# Side-chain replacements in a nanobody against ThiS

The target was the thiamine biosynthesis protein ThiS from Bacillota: MKEVNIKLCIPFKSEYTNKNIKFEVESSEEFEKKLIEFFFHNNLKEMIDSKTGFIKNIFAYVCNEKVYHNIKEIKLNNKNDLTIFAYILGG

The starting binder was a nanobody, numbered sequentially along its chain: QVQLVESGGGLVQPGGSLRLSCAASRSISSFVAVGWYRQAPGKERESVASHNSGRPPEYADSVKGRFTISRDNAKNTVYLQMNSLKPEDTAVYYCTTFTLTDLKFSWGQGTQVTVSS

Co-folded model of the target and the binder:
Amino acid sequence: MKEVNIKLCIPFKSEYTNKNIKFEVESSEEFEKKLIEFFFHNNLKEMIDSKTGFIKNIFAYVCNEKVYHNIKEIKLNNKNDLTIFAYILGG
Amino acid sequence: QVQLVESGGGLVQPGGSLRLSCAASRSISSFVAVGWYRQAPGKERESVASHNSGRPPEYADSVKGRFTISRDNAKNTVYLQMNSLKPEDTAVYYCTTFTLTDLKFSWGQGTQVTVSS
């Protein structure tokens, strides 16, 4: 099991993201599924593309001073500190 | 902590152009993301343009085709080129960035853009 500690940073939406979030996962694929479930259960459904069921392409993921734009590309260690951020573009 | 200072705002007629500048106190080559927000009187701030490192620039639908975000690493400056300006573009425009060293958003003080006859 790998530990992933998450900090969310979304401008003007910080009420969604003020908590430390911790997942225990075996793979990046499981991590993605748990993050999607977290968005659904925490009034953040707008972060999910309703047609694909995947996270909208509005996020960047910072891990070990490296930036990823696709959650599937993140190479997880045994313990990971991850900062996730986005600009939210409105209509 | 990075400091950002916007400039280049002003009064312009509809159809005109302006280029906003955002001077940074640190090298912008290390910025993970840069962006521009705006706030019109009586409205909430909204994202106008953003550029996450490693992805193409993204724009609000209302400005696509008219606005272009760019940066000049040698001048430590982020730009917003605004063409074909409309009265509804009237707002205070804010520059923002996200850096690896701070792991948070930094904001400028804003520059006023007024589009009026």

The site comprised target strand residues, including K7, C9, V67, T83 and F85, and loop residues, including P11, F12, N57, H69, Y87 and L89. The binder's V32, A33, F98 and F105 surrounded target F85, its framework residues Y37, R45 and W107 met F12, and its CDR2 reached N57 and H69.

All structures and binding outcomes here came from computation, not experiment. Each mutant was made from, and compared with, the best design so far, termed the parent.

## F98G + L103I

F98G + L103I was predicted to impair binding. In the parent's CDR3, F98 lay against target C9, T83 and F85, and the L103 backbone hydrogen-bonded to target K7. The mutant could not be placed reliably. Glycine removed an entire aromatic ring, a plausible cost, although the two replacements were not separated.

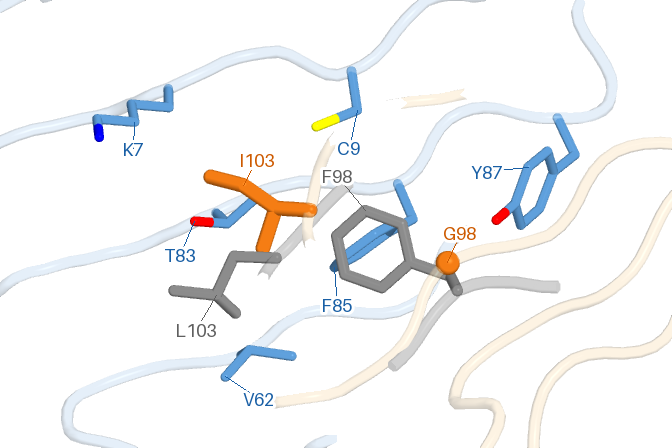
F98G and L103I near target K7, C9, T83 and F85, with old side chains gray, new ones orange and target residues blue. Throughout, dashed lines are the polar contacts of just the one model drawn; the text counts only contacts that most of the models share.

## N52D + F98Y

The N52D + F98Y mutant was predicted to bind far less tightly than the parent. No dependable complex emerged. N52 in CDR2 had only grazed target I58, H69, F85 and Y87. Aspartate brought charge to that largely nonpolar patch, while tyrosine added a hydroxyl to the ring at 98; either might have been costly to bury.

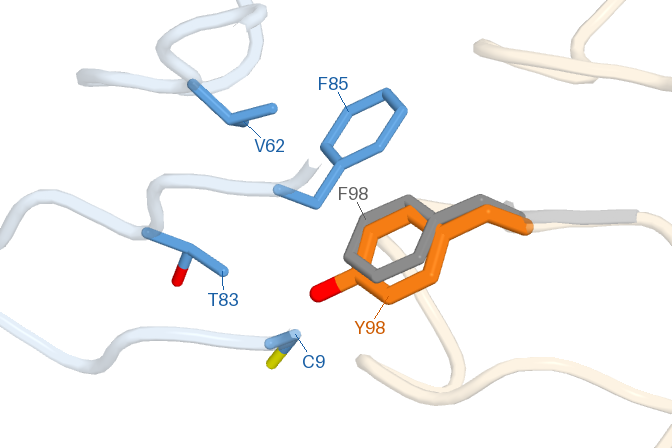
F98Y, laid onto the parent's pose, with target C9, V62, T83 and F85.

## T96E

Relative to the parent, T96E greatly weakened the modelled association. T96 in CDR3 had rested against target Y87, and the mutant's position was uncertain. This lone replacement suggested that a longer, charged side chain fitted poorly beside that ring.

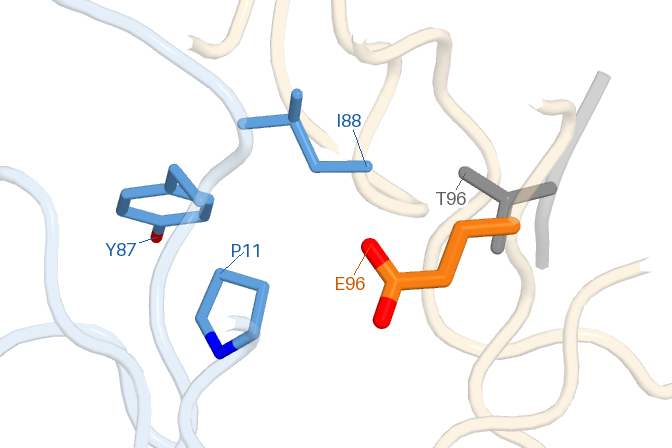
T96E with target P11, Y87 and I88.

## R55D + F98Y

R55D + F98Y severely impaired predicted binding, and no reliable arrangement was found. R55 in CDR2 had hydrogen-bonded to target N57 and lain along H69. Aspartate lacked both its reach and its donor groups, but the accompanying F98Y prevented assigning the loss to either position.

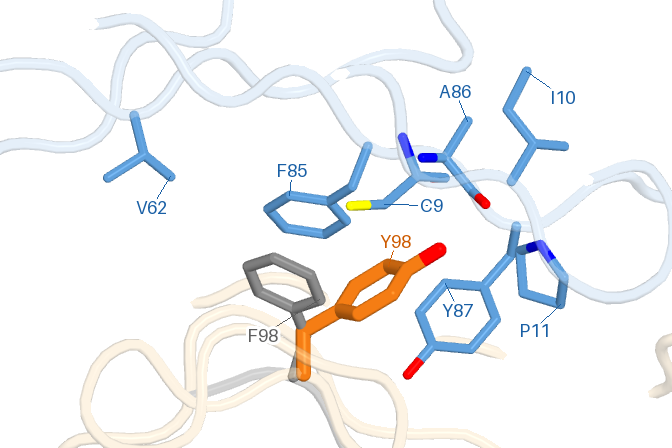
F98Y, overlaid on the parent's pose, with target residues including C9, V62 and F85.

## V32A + A33I + V34W

The V32A + A33I + V34W mutant was expected to bind much more weakly. In CDR1, V32 had contacted target V67 and F85, A33 had contacted F85 and Y87, and V34 had skimmed Y87. Shrinking the first while enlarging the others may have spoiled the fit, though no trustworthy model showed how.

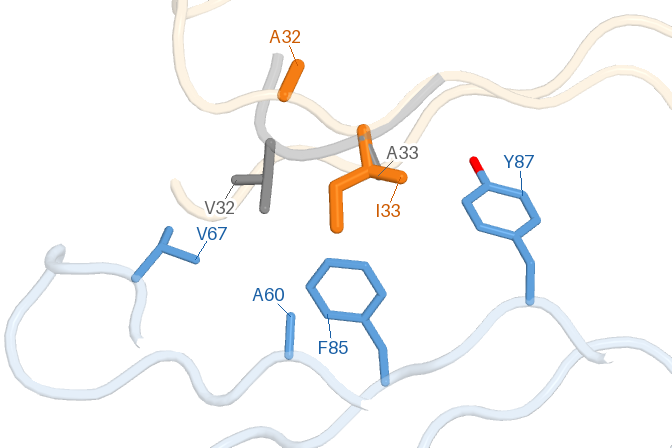
V32A and A33I, superimposed on the parent's pose, with target A60, V67, F85 and Y87.

## G35R + N52D + S53E

G35R + N52D + S53E sharply weakened the predicted association and left the binding geometry unresolved. The binder's G35 and N52 had been at the margin of target Y87, and its S53 backbone had bonded to H69. All three replacements introduced charge, which this surface may have accommodated poorly. The starting design remained the parent.

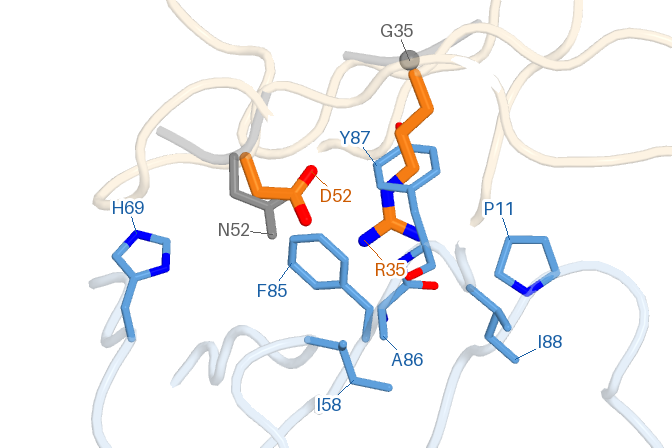
G35R and N52D, laid onto the parent's pose, near target H69, F85 and Y87.

## V32L + N52V + E58H

V32L + N52V + E58H brought a computed improvement in binding. L32 retained the contacts with target V67 and F85. V52 settled against target H69, F85 and Y87, which asparagine had only brushed, and H58 met I88, whereas glutamate had lightly touched N57 and L89.

The binder's S47 and S50 gained hydrogen bonds to the backbones of target L89 and Y87, respectively, while A33, Y37 and S50 lost their packing against Y87. A better nonpolar fit may have reseated CDR2, but no single replacement could be credited. This mutant became the parent.

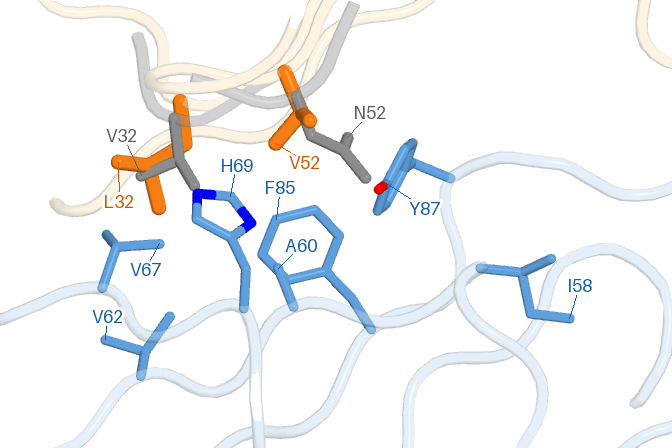
V32L and N52V with target residues including V67, H69, F85 and Y87.

## S50N + L103M

The S50N + L103M mutant was predicted to bind less tightly than its parent. N50 in CDR2 kept the bond to the target Y87 backbone and added packing against that residue. M103, like leucine, bonded to target K7 and contacted V62 and T83. However, the binder's V52 lost contact with F85, suggesting a small, unfavorable shift in CDR2.

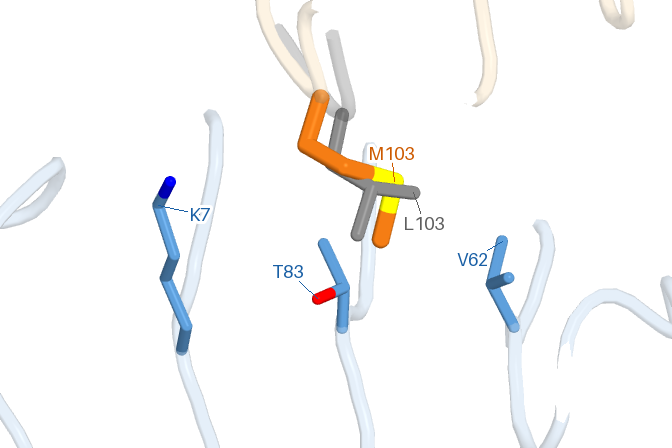
L103M with target K7, V62 and T83.

## S53Q + F105Y

S53Q + F105Y weakened the computed association. Q53 preserved the backbone bond to target H69. In CDR3, Y105 abandoned phenylalanine's contacts with target C9, P11 and F85, instead touching I88 and bonding to the A86 backbone. The binder's Y37 gained a bond to the L89 backbone, but S47 lost its own, and Y37 and R45 left target F12. The new bonds apparently did not repay these losses.

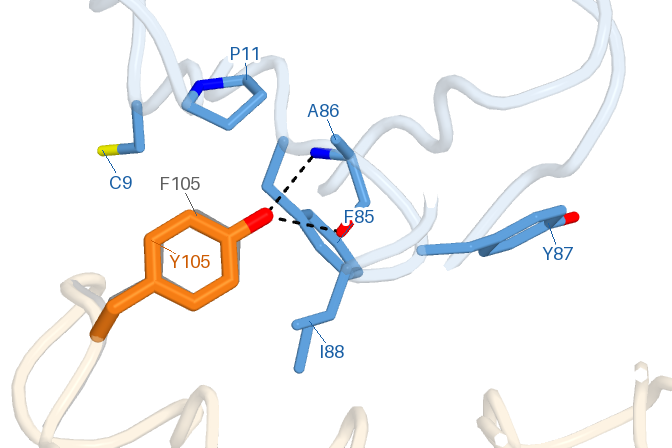
F105Y with target C9, P11, F85, A86, Y87 and I88.

## T99S + L100R

T99S + L100R was predicted to improve binding. Neither residue at CDR3 position 99 touched the target steadily. L100 had lain against target E65, which R100 only grazed, and the binder's Y37 gained a bond to the target Y87 backbone. Arginine may have complemented the nearby acid, but no salt bridge was seen, and the contacts did not clearly explain the gain. Both replacements were carried forward.

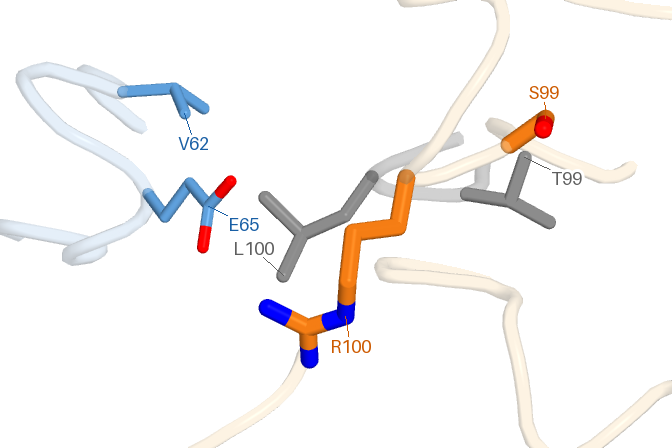
T99S and L100R with target V62 and E65.

## S53H + F98T + F105Y

The S53H + F98T + F105Y mutant was expected to bind far more weakly, and it could not be positioned with confidence. Both phenylalanines had covered target C9 and F85, so altering them together plausibly disrupted the hydrophobic center. The contribution of histidine, at the position bonded to target H69, was unknown.

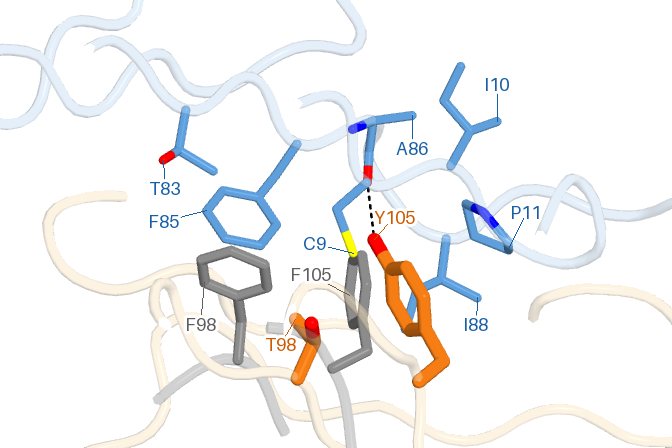
F98T and F105Y with target residues including C9, P11, T83 and F85.

## S53V

S53V strengthened the predicted association. Valine kept the backbone bond to target H69 and added contact with target V67, although the binder's Y37 lost its bond to Y87. A compact nonpolar side chain seemed to suit this spot; the larger, more polar glutamate, glutamine and histidine had appeared only in combinations that fared worse. The mutant became the parent.

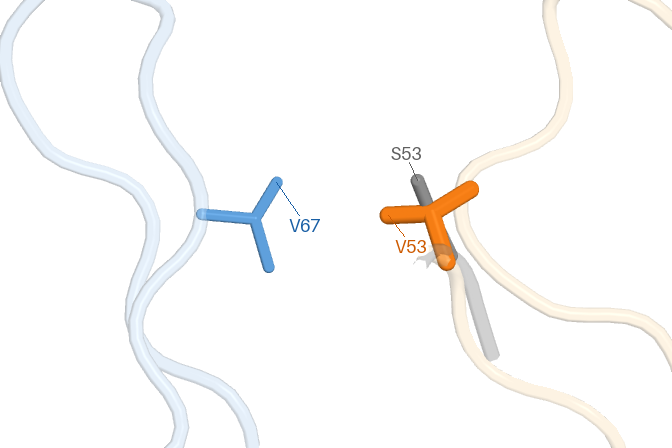
S53V with target V67.

## A33W

A33W severely impaired modelled binding, yielding no credible complex. The binder's alanine had sat directly against target F85, where there was presumably no room for an indole. The earlier mutant containing A33I was consistent with that reading.

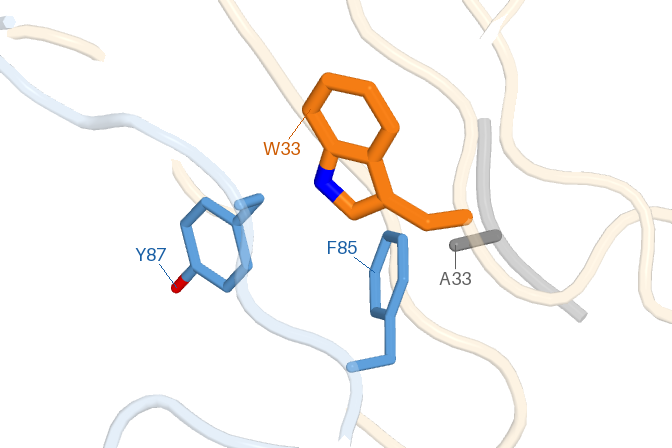
A33W with target F85 and Y87.

## L32I + R55V + D102E

The L32I + R55V + D102E mutant was predicted to bind much less tightly. I32 added target V62 to its contacts with V67 and F85, and E102 in CDR3 stayed as peripheral to target K7 as aspartate had been. V55 still touched target H69 but could not bond to N57. The binder's S50 also lost its bond to Y87, and V52 its contact with F85, so loosening of CDR2 was a likely explanation.

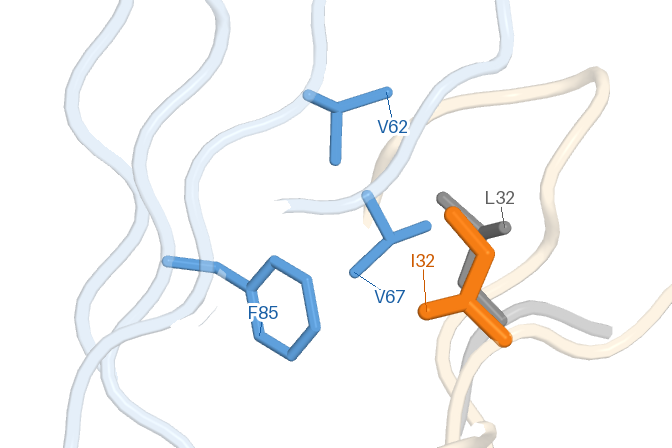
L32I with target V62, V67 and F85.

## V52P + K104E + F105W

V52P + K104E + F105W weakened the modelled association. P52 retained target H69 and Y87 but lost F85, while CDR3 position 104 made no persistent contact as either lysine or glutamate. W105 kept target C9, P11 and F85, added A86 and Y87, and bonded to the C9 and A86 backbones. This richer set of contacts brought no net benefit.

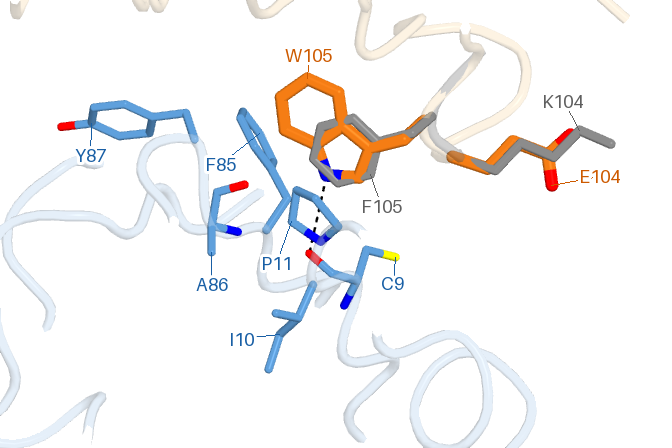
K104E and F105W with target residues including C9, P11, F85 and A86.

## F105W

F105W alone was predicted to impair binding. Tryptophan again preserved the contacts with target C9, P11 and F85, reached Y87 and bonded to the A86 backbone. The contacts did not explain the decline, though the larger ring may have imposed strain.

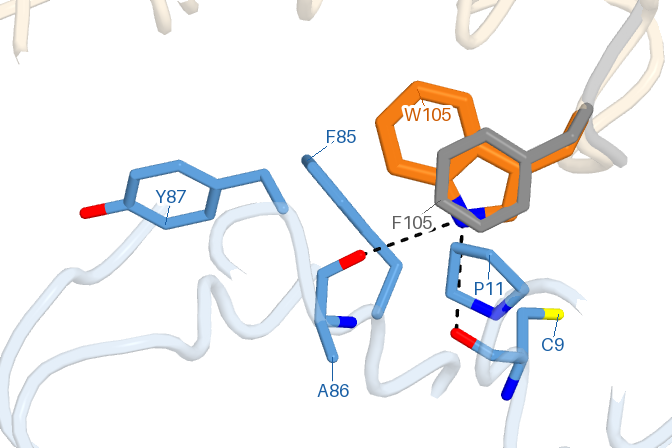
F105W with target C9, P11, F85, A86 and Y87.

## V52L + H58M + L103T

The V52L + H58M + L103T mutant was expected to bind far less tightly. L52 kept only target Y87, M58 moved from I88 to L89, and T103 traded contact with T83 for further hydrogen bonding to K7. The binder's A33 and Y37 regained Y87, and Y37 bonded to the I88 backbone, but S47 and S50 lost their bonds to target L89 and Y87. This partial return to the starting arrangement may have undone the earlier gain.

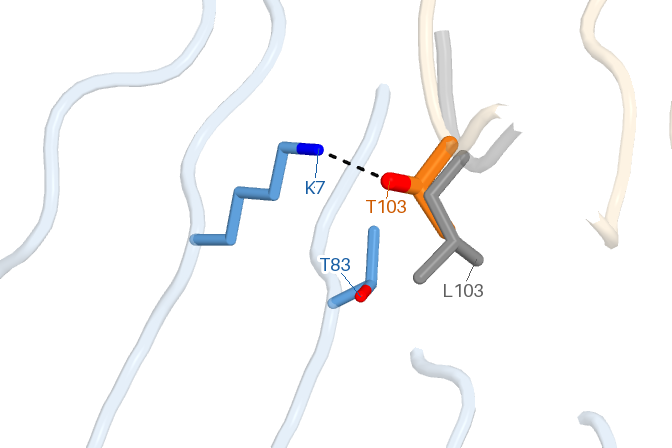
L103T with target K7 and T83.

## The final design and what the predictions favored

The best design carried V32L + N52V + S53V + E58H + T99S + L100R: QVQLVESGGGLVQPGGSLRLSCAASRSISSFLAVGWYRQAPGKERESVASHVVGRPPHYADSVKGRFTISRDNAKNTVYLQMNSLKPEDTAVYYCTTFSRTDLKFSWGQGTQVTVSS

It was predicted to bind far better than the starting nanobody, with moderate confidence in the modelled interface.

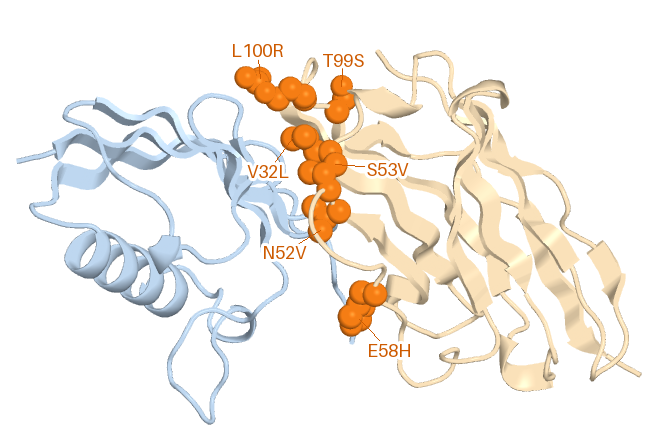
The final complex, with the target pale blue, the binder pale orange and side chains differing from the start as orange spheres.

The predictions favored a close nonpolar fit around target C9, P11, V67 and F85. The binder supplied leucine at 32, a small alanine at 33, compact valines at 52 and 53, and phenylalanines at 98 and 105, while Y37, R45 and W107 covered target F12. Around this center, the favored design hydrogen-bonded through S47 to target L89, S50 to Y87, R55 to N57, and the backbones of V53 and L103 to H69 and K7. H58 rested on target I88, and arginine was accepted at 100, near E65.

Single replacements argued against bulk at 33, glutamate at 96 and tryptophan at 105. Combined mutants argued, less directly, against replacing F98 or R55 and against adding charge at 35, 52 or 53. Extra hydrogen bonds were no guarantee of tighter predicted binding, particularly when they came at the expense of contact with target F85 or the bonds made by S47 and S50.